Interviewer: The target is the immunity protein Imm1, from Actinomycetes: MGVSLYYTARRATPLTDAELTAVGQVVDTYNANAPFSLEEEGLYLYDRLESGTVLDGSTKLPTADDRAVPSLVHWLAGITALRSAVPDAHWTFTLDDYEIDWDDHTGYHLPGLAD

The starting nanobody, numbered sequentially rather than by an antibody scheme, is: EVQLVESGGGLVQAGDSLRLSCTASGRTLVTYAMAWFRQAPGKEREFVSVIGLYSGNTDYADSVRGRFSISADSAKNTVYLQMNSLKPEDTAVYYCAVLGISGPYLSRNPEDYGHWGQGTQVTVSS

Predicted structure:
């Protein structure tokens, strides 16, 4: 019984070379610095995309009770950075079926989660 | 489609050095980690080394630690493997791979890699 994060960016035009580089930097950096990076899944980006989708991916949260919350806090910051790398797109970010809200000042956040 | 092109293999003597390179190219591909694996005749493909292209973080199999060095040029999606103090047991086909399936950061498991090159032969004679 796993819980996953899903993140998608949609727009008509492909990512530019600069956007591809910025996305790679965000993914590598946040995966390197994740709380349990050697044991648990990092951010994964799918290489096969539907027409009109420029970024699509997922990561499964750790199943251990004391790992899931620190990982979630880390990925909220990571997907905020990822969206900032491709701002000219329509973003969807969910925790399973729950759509995570975006704030223009703080980025992605969840109610009751310590910032 | 993603293409990985390895080069730099060859026949050398024990104690020699070789430098392998691998470039990832193709359609829109976000690449953040690239790895080397090798396969000797009659053996399973084994992990050699991996690097995060932007972070510079590395990992090595125990059998090559201290002798091999991995590096990257992230602007070109290219990884290099400097192989020093080569031994006959290093003889293998060396494969470059890009992390592309769910798994841990800098995974050693070949099943976590989604795209593979055709390989380059390294032969170390005594």
């Amino acid at each position: 019984m796993g819980v996953s994060l899903y993140y998608t960016a949609r727009r008509a035009t492909p990512l530019t070379d600069a956007e591809l580089t910025a996305v790679g930097q965000v993914v590598d950096t946040y995966n390197a610095n994740a709380p349990f990076s050697l044991e648990e899944e990092g951010l994964y980006l799918y290489d096969r995309l539907e027409s009109g989708t420029v970024l699509d991916g997922s990561t499964k949260l750790p199943t251990a009770d004391d790992r899931a919350v620190p990982s979630l806090v880390h990925w909220l910051a990571g997907i905020t950075a990822l969206r900032s790398a491709v701002p000219d797109a329509h973003w969807t970010f969910t925790l399973d079926d729950y759509e995570i809200d975006w704030d223009d000042h703080t980025g992605y956040h969840l109610p009751g989660l310590a910032d | 489609e993603v293409q990985l092109v390895e080069s730099g293999g060859g026949l050398v003597q024990a104690g020699d050095s070789l430098r392998l390179s691998c470039t990832a190219s193709g359609r829109t591909l976000v690449t953040y980690a690239m790895a080397w694996f090798r396969q000797a005749p009659g053996k399973e493909r084994e992990f050699v080394s991996v690097i995060g292209l932007y972070s510079g973080n590395t990992d090595y199999a125990d059998s090559v630690r201290g002798r091999f060095s991995i590096s990257a040029d992230s602007a070109k999606n290219t990884v290099y493997l400097q192989m020093n103090s080569l031994k006959p047991e290093d003889t293998a086909v060396y494969y470059c791979a890009v992390l592309g399936i769910s798994g841990p950061y800098l995974s050693r498991n070949p099943e976590d890699y989604g795209h593979w090159g055709q390989g380059t032969q390294v032969t170390v004679s005594s």

Designer: Every structure and binding effect here is a computational prediction, not a measurement.

Interviewer: Does changing the binder's tyrosine 54 to leucine, in CDR2, help or hurt?

Designer: It hurts predicted binding badly. Tyr54 lies against the target's helical Gly24, Gln25 and Asp28, and its backbone hydrogen-bonds to Asp28. The mutant cannot be placed reliably. A flat ring may cover the shallow surface at Gly24 better than a branched chain.

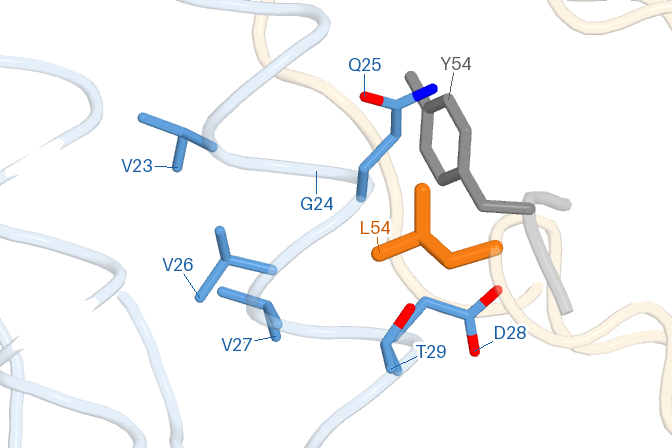
Tyrosine 54 to leucine on the template's pose, with the old side chain gray, the new one orange and target residues, including Gly24, Gln25 and Asp28, blue. The close-ups each come from a single predicted structure, whose polar contacts are dashed; the discussion ignores those that don't recur across predictions.

Interviewer: Would tyrosine 105 to aspartate, in CDR3, mature affinity?

Designer: No, it sharply erodes predicted affinity. Tyr105 hydrogen-bonds to target Asp28, rests on Asn31, Ala32 and Ser37, and pairs backbones with Ser37. No dependable complex emerges with aspartate, plausibly because it removes the ring and brings negative charge near Asp28.

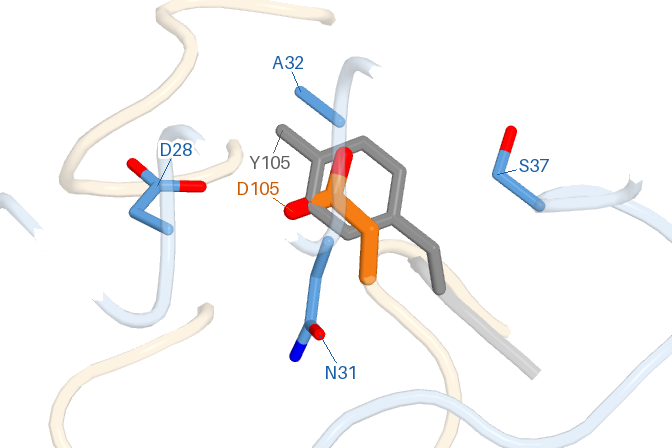
Tyrosine 105 to aspartate on the template's pose, beside target Asp28, Asn31, Ala32 and Ser37.

Interviewer: Tighter or looser binding after proline 104 to glycine?

Designer: Tighter, as modelled, and this becomes the template. The CDR3 proline only grazes target residues Ser37 to Glu40, and glycine just brushes Glu40. Binder Tyr54 gains contact with target Thr21, while binder Tyr32 leaves Asp28. Added flexibility may let the loops resettle.

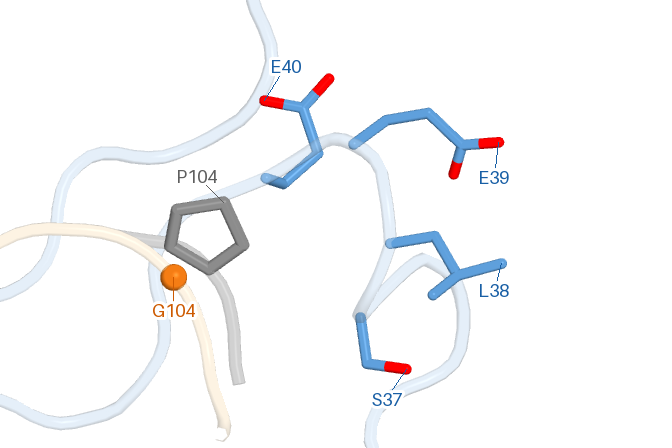
Proline 104 to glycine, with target Ser37, Leu38, Glu39 and Glu40.

Interviewer: On this template, is tyrosine 54 to leucine expected to enhance or reduce affinity?

Designer: Expected to reduce it greatly again. Tyr54 now covers target Thr21 too, and leucine again leaves the binding mode uncertain, suggesting the ring matters in both backgrounds.

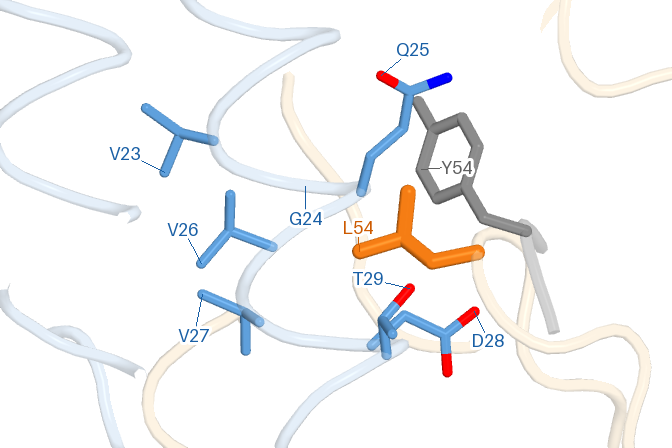
Tyrosine 54 to leucine on the template's pose, along target residues Val23 to Thr29.

Interviewer: Which way does affinity move with tyrosine 32 to arginine, leucine 53 to phenylalanine and glycine 104 to threonine together?

Designer: Steeply downward, in the prediction. In the template, Tyr32 of CDR1 touches target Gly24 and Val27, the backbone of Leu53 in CDR2 bonds to target Asp28, and Gly104 skims target Glu40. The mutant has no trustworthy placement, and no single substitution can take the blame.

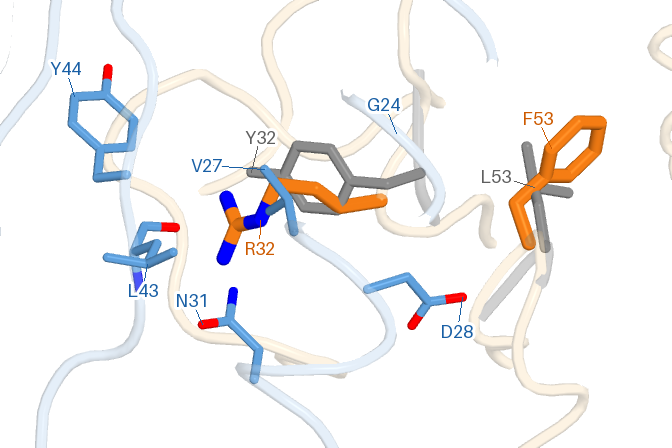
Tyrosine 32 to arginine and leucine 53 to phenylalanine on the template's pose, near target Gly24, Val27 and Asp28.

Interviewer: Does tyrosine 32 to isoleucine alone help or hurt?

Designer: It hurts computed binding. Isoleucine keeps target Val27 but trades Gly24 for Asp28, and binder Ile101 loses its backbone hydrogen bond to target Tyr44. The ring may therefore help position CDR3 as well.

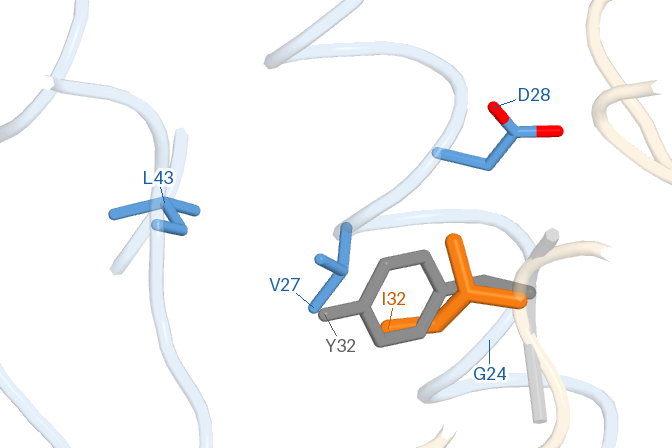
Tyrosine 32 to isoleucine, with target Gly24, Val27, Asp28 and Leu43.

Interviewer: Would isoleucine 101 to valine count as affinity-maturing?

Designer: No, predicted affinity stays about flat, so the template keeps isoleucine. The backbone bond to target Tyr44 gives way to a faint contact, suggesting that neither this bond nor the extra carbon is decisive.

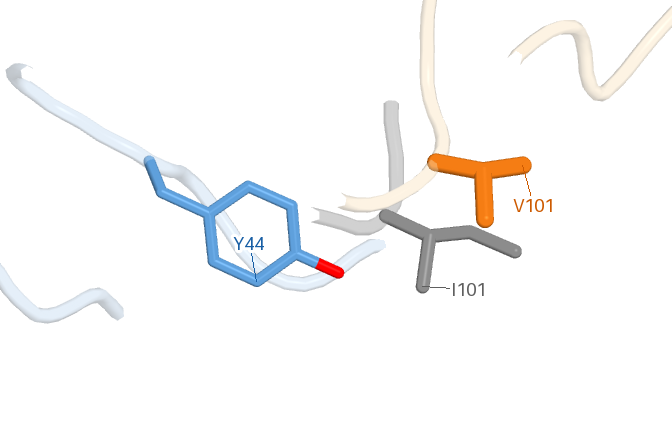
Isoleucine 101 to valine, beside target Tyr44.

Interviewer: Tighter or looser after arginine 27 to phenylalanine, in CDR1?

Designer: Far looser, by prediction. Arg27 leans on target Leu20 and hydrogen-bonds to Thr21, whereas the mutant finds no convincing fit. Phenylalanine offers nonpolar surface but lacks the flexible reach and polar tip that probably suit this spot.

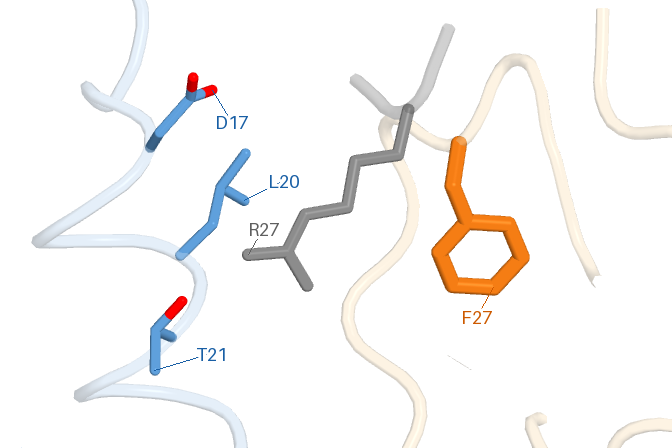
Arginine 27 to phenylalanine, with target Asp17, Leu20 and Thr21.

Interviewer: Is glycine 103 to lysine expected to be enhancing or reducing?

Designer: Expected to be strongly reducing. This CDR3 glycine hardly meets target Glu41 and Gly42, and despite the nearby negative charge, lysine yields no reliable complex. Those slight contacts don't explain it; perhaps the loop needs glycine's small size or backbone freedom.

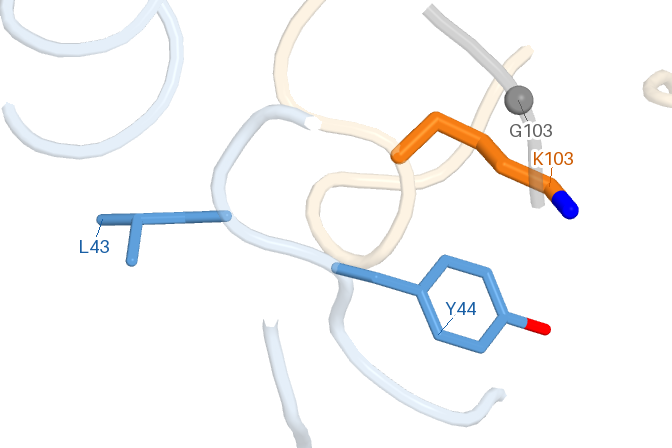
Glycine 103 to lysine on the template's pose, near target Leu43 and Tyr44.

Interviewer: Where does affinity go with glycine 100 to phenylalanine?

Designer: Far downward, as computed. Gly100, also in CDR3, hydrogen-bonds through its backbone to target Tyr44. The mutant's position is unresolved, and I infer that a bulky ring has no room there.

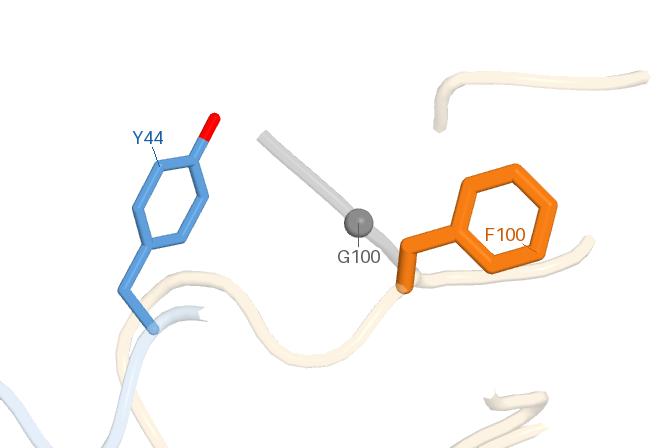
Glycine 100 to phenylalanine, beside target Tyr44.

Interviewer: Does leucine 53 to tyrosine help or hurt?

Designer: It hurts modelled binding. The backbone bond to target Asp28 survives, and binder Tyr32 gains contact with that residue, but binder Gly100 and Ile101 both lose their bonds to target Tyr44. The larger side chain may displace CDR3.

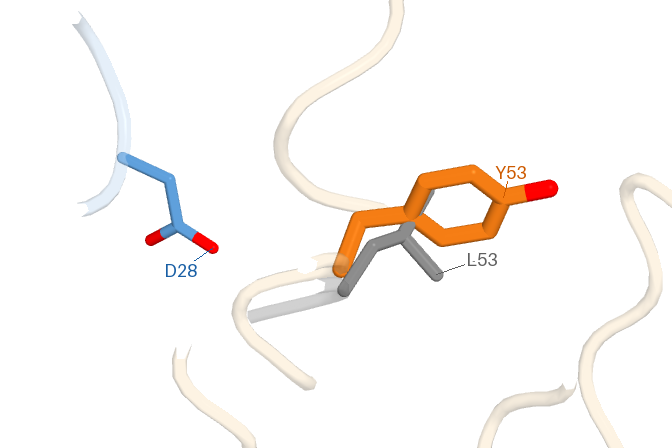
Leucine 53 to tyrosine, beside target Asp28.

Interviewer: Would arginine 27 to serine mature affinity?

Designer: No, it erodes predicted affinity, though less than phenylalanine does. Serine scarcely reaches target Leu20 and loses the Thr21 bond. Polarity without length seems insufficient, and Arg27 stays.

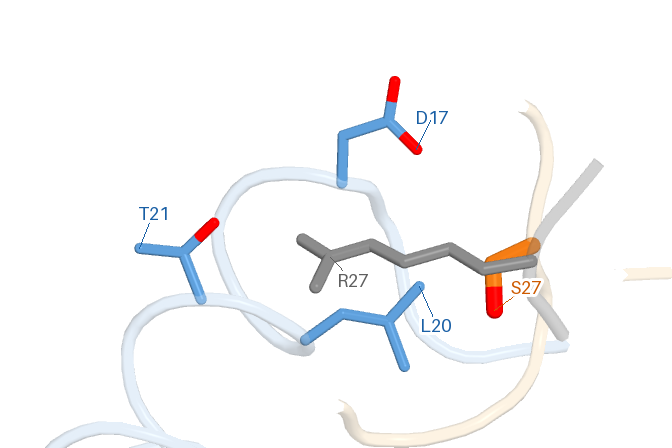
Arginine 27 to serine, with target Asp17, Leu20 and Thr21.

Interviewer: Tighter or looser after leucine 29 to serine, in CDR1?

Designer: Tighter in the prediction, making this the template. Leucine sits against the target's charged Asp47, while serine lies lightly by Leu20. Binder Arg27 gains a salt bridge to target Asp17, and binder Tyr32 and Ser55 settle against Asp28, although binder Gly100 and Ile101 lose their Tyr44 bonds. Removing a greasy group from beside a carboxylate may let the nanobody reseat along the helix.

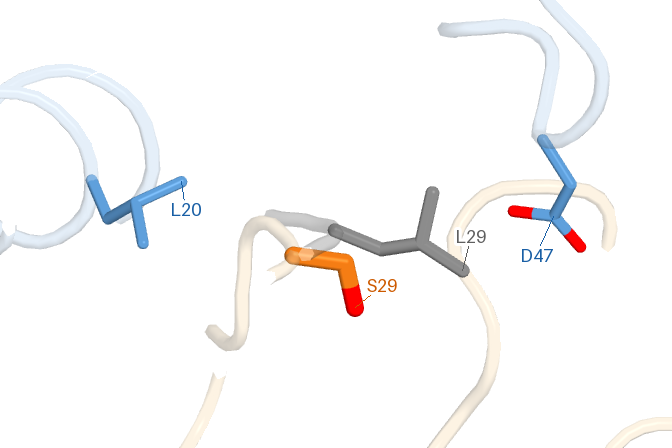
Leucine 29 to serine, with target Leu20 and Asp47.

Interviewer: Is isoleucine 101 to leucine expected to enhance or reduce affinity?

Designer: Expected to enhance it, and the substitution is carried forward. Both side chains contact target Leu45, but Leu101 adds a backbone hydrogen bond to Asp47. Binder Ser102 gives up contact with target Tyr44 and pairs backbones with Leu45. Moving the branch away from the backbone, which valine doesn't do, may ease that pairing.

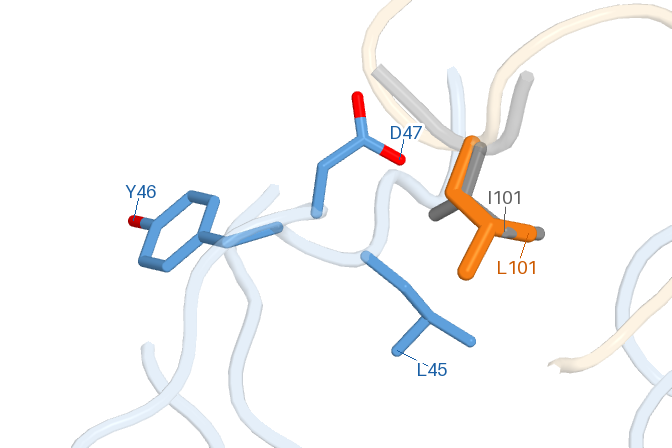
Isoleucine 101 to leucine, with target Leu45, Tyr46 and Asp47.

Interviewer: Which direction does affinity move with valine 30 to serine, threonine 31 to isoleucine and glycine 104 to proline?

Designer: Upward, as predicted, and all three are kept. Position 30 shifts from target Val23 to Leu20. Thr31 grazes target Gly24, whereas Ile31 has no lasting contact. Pro104 rests on target Tyr44, which glycine only brushes. Binder Ser29 gains hydrogen bonds to target Asp17 and Thr21, while binder Arg27 loses its own to those residues and its contact with Leu20. The credit cannot be divided, but proline's return suggests that what suits position 104 depends on its surroundings.

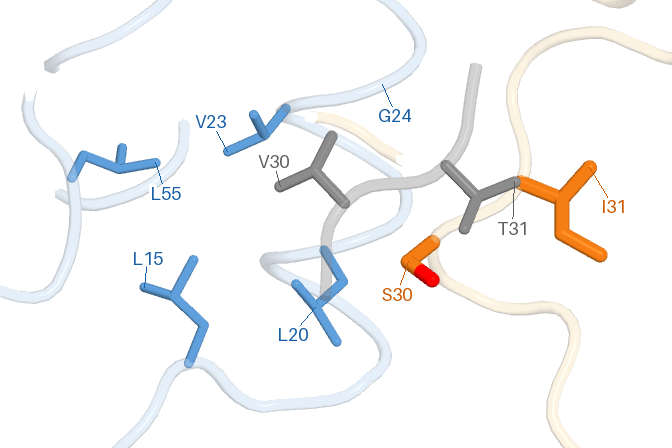
Valine 30 to serine and threonine 31 to isoleucine, near target Leu20, Val23 and Gly24.

Interviewer: Which design is best overall?

Designer: That last mutant: EVQLVESGGGLVQAGDSLRLSCTASGRTSSIYAMAWFRQAPGKEREFVSVIGLYSGNTDYADSVRGRFSISADSAKNTVYLQMNSLKPEDTAVYYCAVLGLSGPYLSRNPEDYGHWGQGTQVTVSS

It carries Ser29, Ser30, Ile31 and Leu101, with the original Pro104 restored. Its interface is confidently modelled, and it is predicted to bind far better than the starting nanobody.

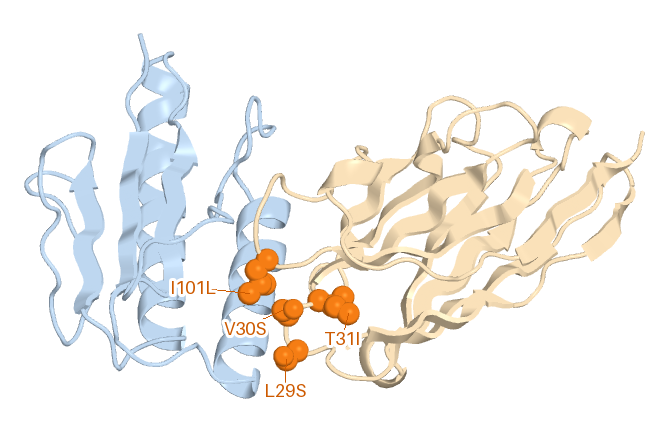
The final complex, with the target pale blue, the binder pale orange and side chains that differ from the start as orange spheres.

Interviewer: What does this target want from a binder?

Designer: The predictions favor tyrosines at binder positions 32, 54 and 105, covering the target helix from Gly24 to Ala32. Target Asp28 is the hub, taking hydrogen bonds from the CDR2 backbone and from binder Ser55 and Tyr105. Near target Asp17 and Thr21, they favor a small polar serine at binder position 29.

In CDR3 they favor leucine at 101, which ends up against target Leu20 and Val23, while binder Ser102, Gly103 and Pro104 meet the target loop at Asp47, Leu45 and Tyr44, respectively.

They disfavor large side chains in place of binder Gly100 or Gly103, tyrosine at 53, aliphatic replacements at 32 or 54, and aspartate at 105. Arginine also beats serine and phenylalanine at 27, though that comparison comes before binder Ser29 takes over its hydrogen-bonding partners.